Side-chain swaps in a minibinder for a plasmid stabilization protein

A glutamate on one of the target's helices is the landmark of this site, with aromatic, aliphatic and charged binder side chains gathered around it. The target is a plasmid stabilization protein from the Microgenomates group, possibly just one domain of it, and the binder is an 85-residue miniprotein.

Target sequence: MRINYHQTFKKNFRKRITPHENIVKRFEERLELFLNGPKNPILRDHALVGKRINLRAFSMTGDIRVVYFIKGNELYLLDIGTHPQVY

Starting binder sequence: MSPLLRISFVIMYIIARLFPAKKRNKMVNILMDSPTPKELAKAIRESPYRKDFADILKLMLNDPKIMASLSDDEKKVLRYLYDNV

The predicted pose of the binder on its target:
Amino acid sequence: MRINYHQTFKKNFRKRITPHENIVKRFEERLELFLNGPKNPILRDHALVGKRINLRAFSMTGDIRVVYFIKGNELYLLDIGTHPQVY
Amino acid sequence: MSPLLRISFVIMYIIARLFPAKKRNKMVNILMDSPTPKELAKAIRESPYRKDFADILKLMLNDPKIMASLSDDEKKVLRYLYDNV
Repeated sequence: MRINYHQTFKKNFRKRITPHENIVKRFEERLELFLNGPKNPILRDHALVGKRINLRAFSMTGDIRVVYFIKGNELYLLDIGTHPQVY
Repeated sequence: MSPLLRISFVIMYIIARLFPAKKRNKMVNILMDSPTPKELAKAIRESPYRKDFADILKLMLNDPKIMASLSDDEKKVLRYLYDNV
């Protein structure tokens, strides 16, 4: 599955995640879990209800989640942050 | 997870410890915008951060804990990047 990074995701990943080695490591672990098969319950993967068509989120750590959608064989990472930051 | 993506995360771990925000962010952009080892090597060579990346790649190749953590395919990508940046 090819991964595409939206500009909002890249900006917020750099701002919120890359300063912290431990959080970068957690993101890698969660992304690997997400990519490797059926959605693992720890990810708490779910559809985003409301005006966001076809958007889903999975949990990374604490209140931080990754907003994404899949189109064909491609994963589009749209945003990353806490619940208020991404909803 | 692709072997390149794994190597990119290890580089990001090292960058987080070594560099202030402005330099870190620009180096991370290069990693995220380069989907293949060939494109990453080219982007590094063309960037102001070529020496920084080369130093990190050399550090990784010489670190037994890092090398033990990598698959054979991931080691091949690391070697390729070191040889081609």

All structures here are computed, and each effect reflects how a model rates the predicted interface, with nothing measured. Every mutant is built on the best design so far and compared with it. Swaps are always in the binder, and target residues are marked as such.

What does p.Phe9Tyr/p.Tyr13Lys do? In the binder's first helix, Phe9 rests against target Phe27, Glu28 and Leu31. Tyr13 lies along target Glu21, Val24 and Lys25 and hydrogen-bonds to target Glu28.

Prediction: The mutant ranks about the same and is not kept. Tyr9 retains the packing and adds a hydrogen bond to target Tyr5. Lys13 keeps its neighbours and forms a salt bridge with target Glu28, while binder Arg6 gains one with target Glu32. These new polar contacts bring no net gain.

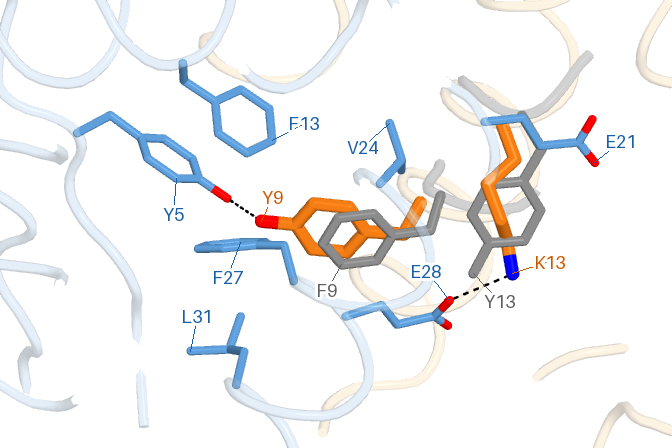
Close-up of p.Phe9Tyr/p.Tyr13Lys near target Tyr5, Phe27 and Glu28, with old side chains gray, new ones orange and target residues blue. Only one of the repeated predictions is pictured each time, with dashes for its possible hydrogen bonds; a bond that most other predictions lack is treated as absent in the text.

How does p.Arg17Asp/p.Asn29Phe fare? Arg17, in the first helix, forms a salt bridge with target Glu21. Asn29, in the second, hydrogen-bonds to target Arg14.

Prediction: It ranks far worse, and the model cannot place the binder with confidence. Aspartate would face a like charge, and phenylalanine cannot make the hydrogen bond, so either could be responsible.

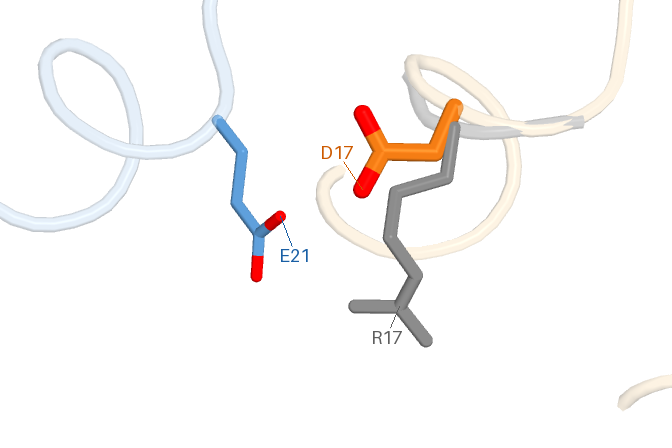
The p.Arg17Asp swap beside target Glu21, overlaid on the earlier pose.

What about p.Phe9Arg/p.Arg17His? Phe9 covers target Phe27 and Leu31, and Arg17 pairs with target Glu21.

Prediction: This pair ranks far worse, with no dependable binding arrangement. Arginine probably suits the hydrophobic patch poorly, and the shorter, mostly neutral histidine is an unlikely substitute in a salt bridge.

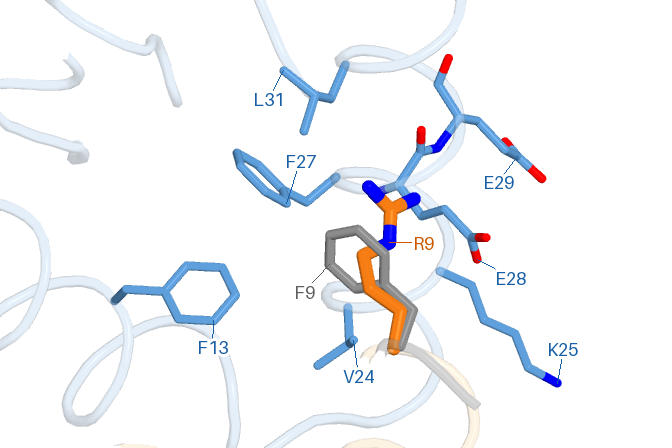
The p.Phe9Arg swap near target Phe27, Glu28 and Leu31, overlaid on the earlier pose.

What follows from p.Arg6Glu/p.Asn25Glu? Arg6, in the first helix, makes a salt bridge with target Glu28. Asn25, in the second, leans on target Arg14.

Prediction: The ranking is far worse and the binder's position uncertain. Glu6 would bring negative charge toward target Glu28 and Glu32, a plausible penalty, although its effect cannot be separated from that of Glu25.

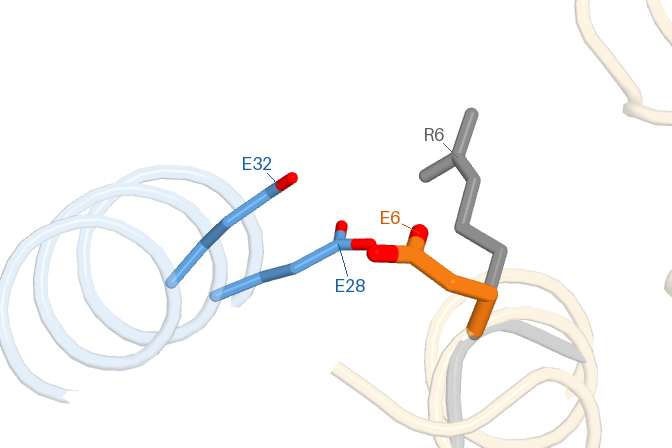
The p.Arg6Glu swap with target Glu28 and Glu32, overlaid on the earlier pose.

How does the design respond to p.Ala16His/p.Val28Gln? Ala16, in the first helix, touches target Glu21, and Val28, in the second, touches target Thr18.

Prediction: It ranks far worse and lacks a trustworthy pose. Both swaps put larger, polar groups where small nonpolar ones meet the target, which may crowd the interface.

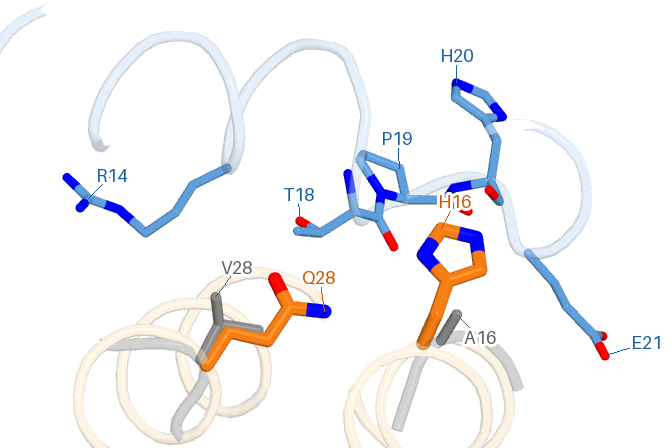
The p.Ala16His/p.Val28Gln swaps near target Thr18, His20 and Glu21, overlaid on the earlier pose.

What is the effect of p.Asn29Trp/p.Asp33Glu? Asn29 hydrogen-bonds to target Arg14, and Asp33, a helical turn later, forms a salt bridge with target Lys10.

Prediction: The mutant ranks far worse, with no reliable docking. Glu33 preserves the charge but lengthens its reach, while tryptophan replaces a small hydrogen-bond acceptor with a bulky ring. The latter seems more disruptive, but neither is tested alone.

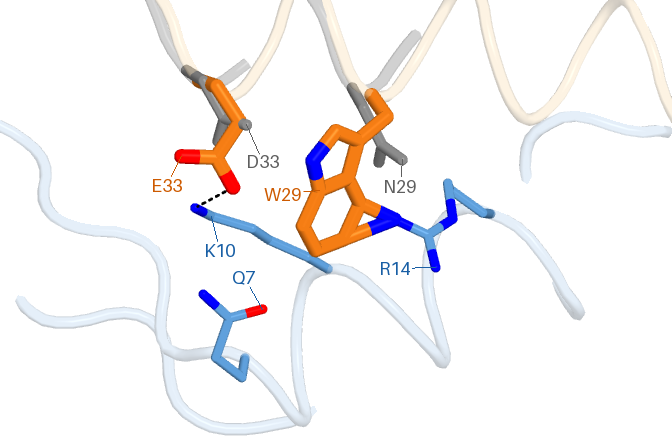
The p.Asn29Trp/p.Asp33Glu swaps with target Gln7, Lys10 and Arg14.

Where does p.Arg24Leu/p.Asn29Lys land? Arg24, in the second helix, lies against target Thr18 and the loop residue Pro19. Asn29 meets target Arg14.

Prediction: Far worse is how it ranks, and its placement is unresolved. Lys29 would set a positive charge beside target Arg14, and leucine may be too short to reproduce the packing of Arg24.

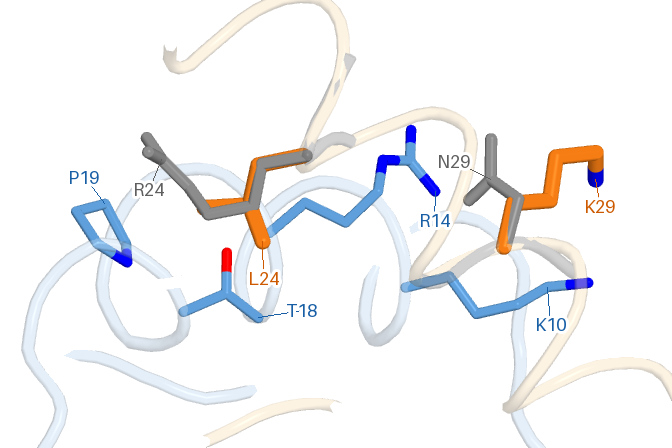
The p.Arg24Leu/p.Asn29Lys swaps near target Arg14, Thr18 and Pro19, overlaid on the earlier pose.

What happens with p.Met1Ala/p.Arg24Ile? Met1, on the binder's opening loop, contacts target Glu28, Leu31 and Glu32. Arg24 meets target Thr18 and Pro19.

Prediction: This mutant also ranks far worse, without a credible pose. Both long side chains are shortened, which may remove packing at opposite ends of the site.

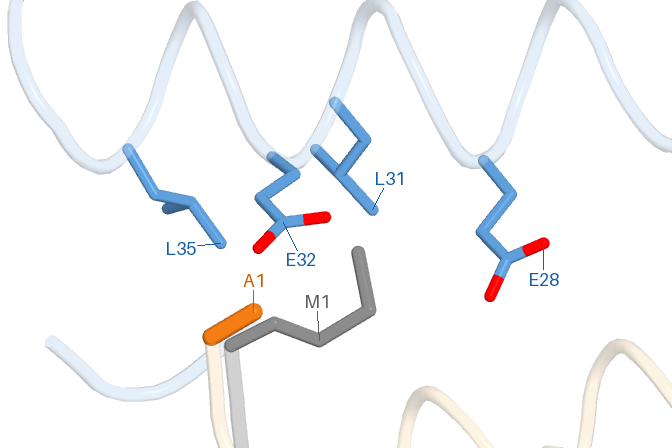
The p.Met1Ala swap with target Glu28, Leu31, Glu32 and Leu35.

What comes of p.Leu5Glu/p.Tyr13His? Leu5, in the first helix, only grazes target Ile3, Tyr5 and Leu31. Tyr13 spans target Glu21, Val24 and Lys25 and bonds to target Glu28.

Prediction: It ranks worse. Glu5 packs against target Ile3, while His13 retains only target Glu21. Histidine appears too short to reach target Glu28, though a charge at position 5 beside hydrophobic residues may also cost something.

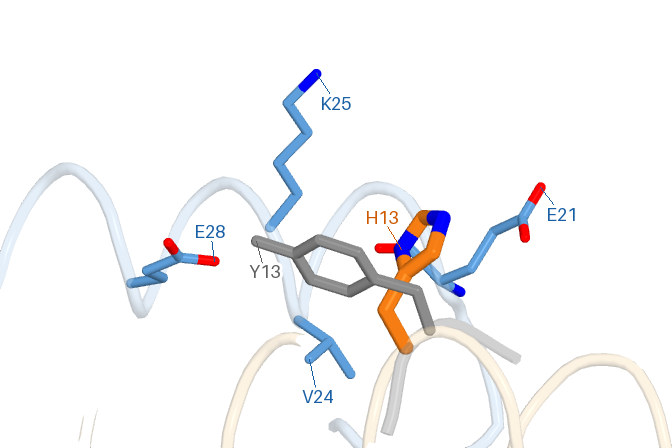
The p.Tyr13His swap with target Glu21, Val24, Lys25 and Glu28.

How does p.Arg6Lys/p.Met32Trp compare? Arg6 pairs with target Glu28. Met32, in the second helix, nestles among target Tyr5, Phe9, Lys10 and Phe13.

Prediction: It ranks far worse, and no convincing complex emerges. Rigid tryptophan may not fit where flexible methionine does. Lysine keeps the charge at position 6 but has less reach and fewer hydrogen-bond donors, so it could share the blame.

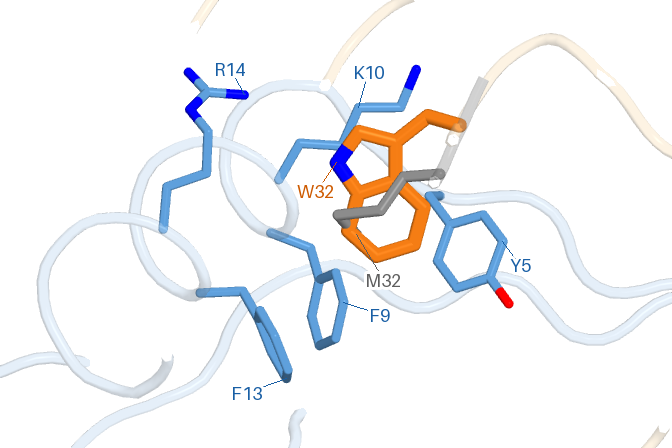
The p.Met32Trp swap among target Tyr5, Phe9, Lys10 and Phe13.

What does p.Arg17Leu/p.Arg24Tyr bring? Arg17 forms its salt bridge with target Glu21, and Arg24 packs against target Thr18 and Pro19.

Prediction: The result ranks far worse, with the binding position in doubt. Leucine cannot make the salt bridge, and a tyrosine ring may fit poorly against the target's loop.

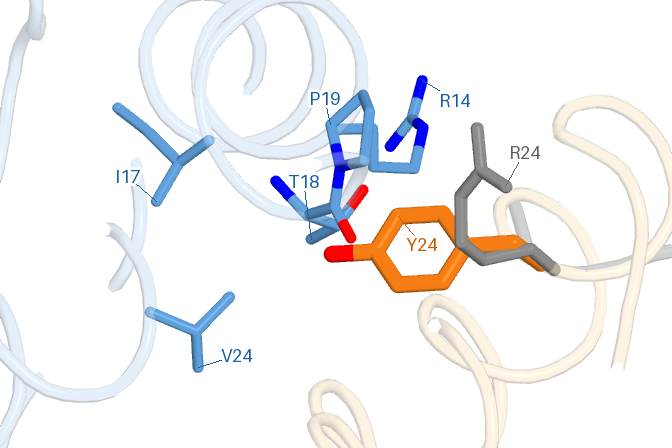
The p.Arg24Tyr swap near target Arg14, Thr18 and Pro19, overlaid on the earlier pose.

What about p.Asn25Ser/p.Asn29Asp? Both asparagines touch target Arg14, and Asn29 hydrogen-bonds to it.

Prediction: Together the swaps rank far worse and leave the model unsure of the pose. Aspartate should complement an arginine, so charge does not explain this. Serine may give up useful packing at position 25.

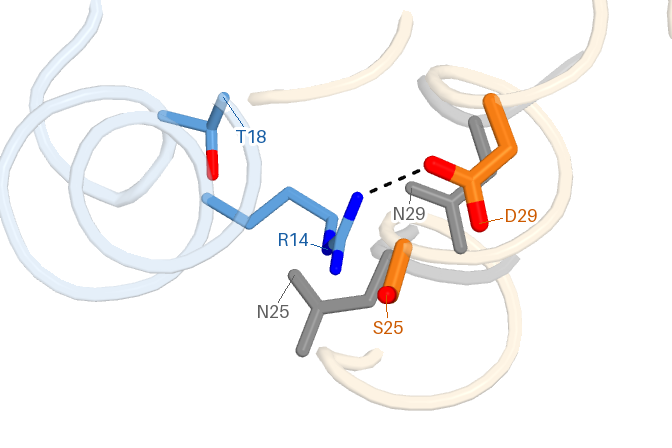
The p.Asn25Ser/p.Asn29Asp swaps with target Arg14 and Thr18.

How does p.Leu5Ile/p.Asn25Glu turn out? Leu5 brushes target Ile3, Tyr5 and Leu31, while Asn25 rests on target Arg14.

Prediction: It ranks far worse, with no well-defined placement. The contacts offer little explanation, since isoleucine is a mild change and glutamate could pair with arginine. Still, every mutant that replaces Asn25 ranks far worse, hinting that its size and shape matter.

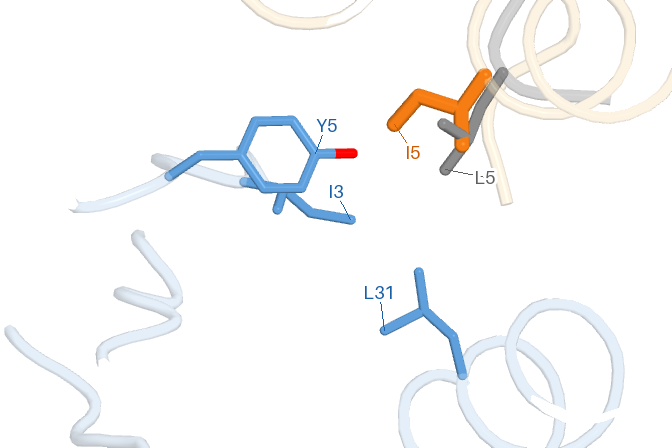
The p.Leu5Ile swap with target Ile3, Tyr5 and Leu31.

What results from p.Phe9Tyr/p.Arg24Glu? Phe9 contacts target Phe27, Glu28 and Leu31, and Arg24 contacts target Thr18 and Pro19.

Prediction: The mutant ranks far worse and cannot be docked confidently. Tyr9 is tolerated alongside Lys13, so suspicion falls on Glu24. Arg24 has no salt bridge to the target, which suggests a role for its length or its contribution to overall charge.

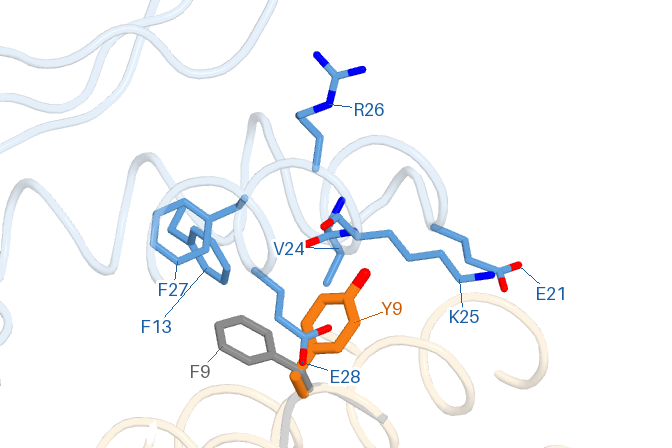
The p.Phe9Tyr swap near target Val24, Phe27 and Glu28, overlaid on the earlier pose.

What does p.Phe9Val/p.Tyr13Phe change? Phe9 lies over target Phe27 and Leu31, and Tyr13 hydrogen-bonds to target Glu28.

Prediction: The design now ranks far worse, its pose unsettled. Valine probably leaves the hydrophobic patch underfilled, and phenylalanine lacks the hydroxyl that bonds to the glutamate.

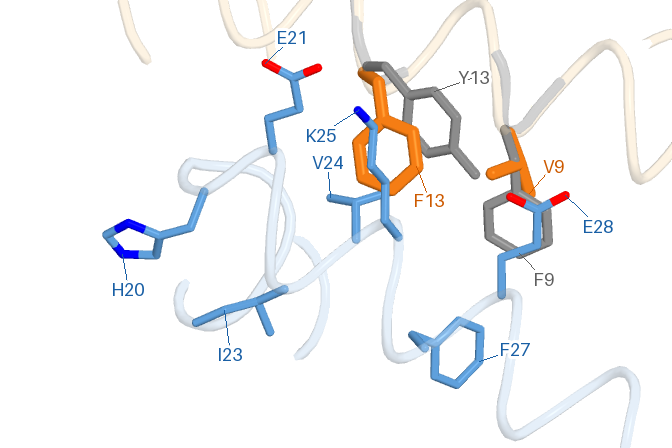
The p.Phe9Val/p.Tyr13Phe swaps near target Val24, Phe27 and Glu28, overlaid on the earlier pose.

How does p.Pro20Gly/p.Asn29Asp fare? Pro20 sits in the loop between the first two helices and has no steady contact with the target. Asn29 hydrogen-bonds to target Arg14.

Prediction: It ranks better and becomes the best design so far, carrying both swaps forward. Asp29 keeps the packing on target Arg14 and forms a salt bridge with it, while Gly20 makes no lasting contact. The charge pair is a plausible source of the gain. Yet Asp29 ranks far worse alongside Ser25, so retaining Asn25, loosening the loop, or both may matter.

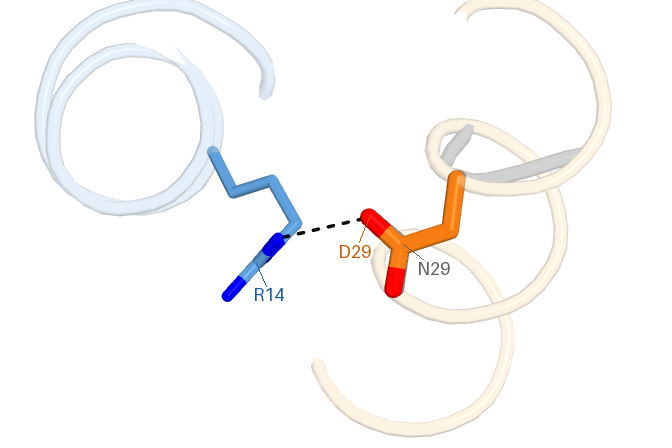
The p.Asn29Asp swap beside target Arg14.

What does p.Arg17Lys/p.Arg24Tyr do on this background? Arg17 pairs with target Glu21, and Arg24 lies against target Thr18 and Pro19.

Prediction: It ranks far worse, and confidence in the pose is lost. Keeping a positive charge at position 17 is not enough here. Tyr24 may be the problem, or lysine may not reproduce arginine's geometry.

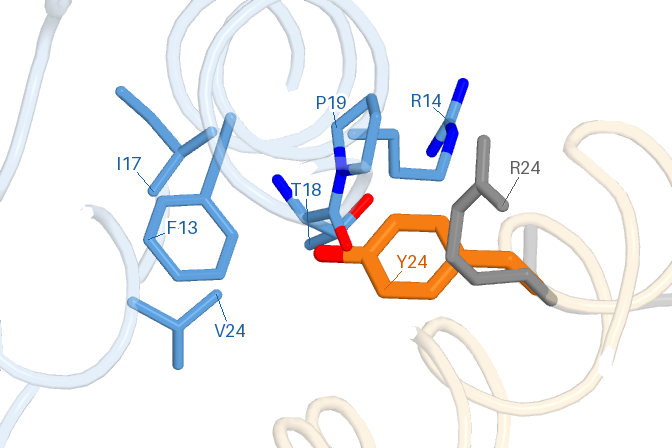
The p.Arg24Tyr swap near target Phe13, Thr18 and Pro19, overlaid on the earlier pose.

What is the effect of p.Tyr13Arg/p.Phe19Ile? Tyr13 packs along target Glu21, Val24 and Lys25 and hydrogen-bonds to target Glu28. Phe19, in the loop, has no consistent target contact.

Prediction: The mutant ranks better, and both swaps join the best design so far. Arg13 preserves the packing and forms a salt bridge with target Glu28, despite the like charge of target Lys25 nearby. Binder Ala16 gains contact with target His20, and Arg17 loses its packing on target Glu21 but keeps the salt bridge. Arginine's reach and forked, charged tip may explain the gain, since the Lys13 mutant makes the same bridge without improving. Ile19 has no steady target contact but could help through the loop.

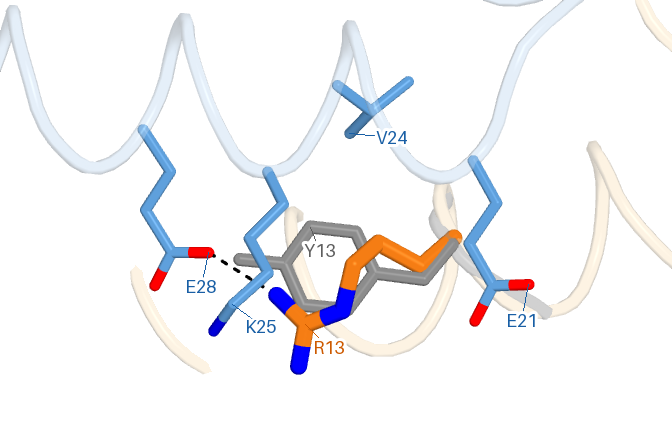
The p.Tyr13Arg swap with target Glu21, Val24, Lys25 and Glu28.

What follows from p.Leu59Glu/p.Tyr82Ser? Leu59, in the fourth helix, and Tyr82, in the sixth, make no steady contact with the target.

Prediction: The ranking is about the same, and the swaps are not kept. Neither new residue engages the target, which probably explains the lack of effect.

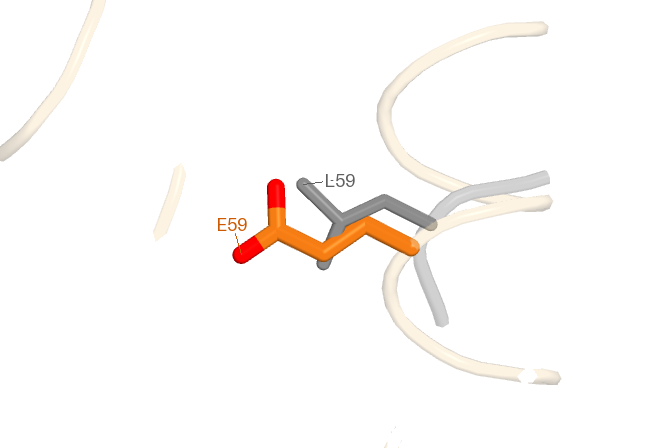
The p.Leu59Glu swap, with no target residue close enough to be drawn.

The best design overall is p.Tyr13Arg/p.Phe19Ile/p.Pro20Gly/p.Asn29Asp. It ranks far better than the start and has a confidently predicted interface.

Final binder sequence: MSPLLRISFVIMRIIARLIGAKKRNKMVDILMDSPTPKELAKAIRESPYRKDFADILKLMLNDPKIMASLSDDEKKVLRYLYDNV

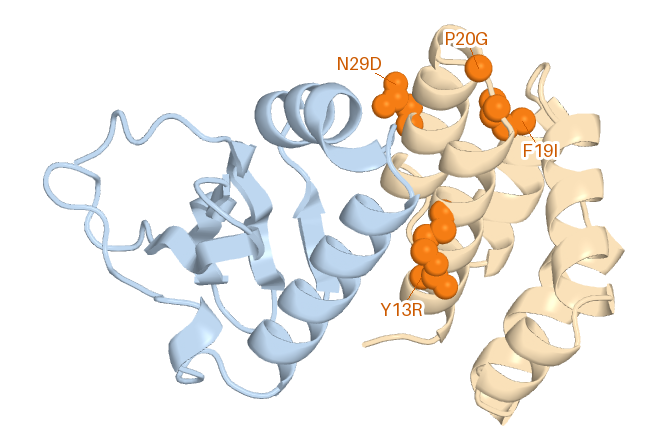
The whole final complex, with the target pale blue, the binder pale orange and the side chains that differ from the start as orange spheres.

What does this target want from a binder? The predictions favor opposite charges on the two contacting helices. The first offers arginines to the target's acidic side: Arg6 to Glu28 and Glu32, Arg13 to Glu28, and Arg17 to Glu21. The second offers aspartates to its basic side: Asp29 to Arg14 and Asp33 to Lys10.

Between these, the predictions favor an aromatic ring at binder position 9 against target Phe27 and Leu31, and flexible methionines at 12 and 32 against target Phe13. They also support keeping binder Met1, the small Ala16 and Val28, Asn25 beside target Arg14, and the long Arg24 against target Thr18 and Pro19.

They disfavor acids at binder positions 6 and 17, rings or positive charge at 29, extra bulk at 16, 28 and 32, a small or charged residue at 9, and a side chain at 13 that cannot bond to target Glu28. Because the swaps all come in pairs, each single-position preference remains an inference.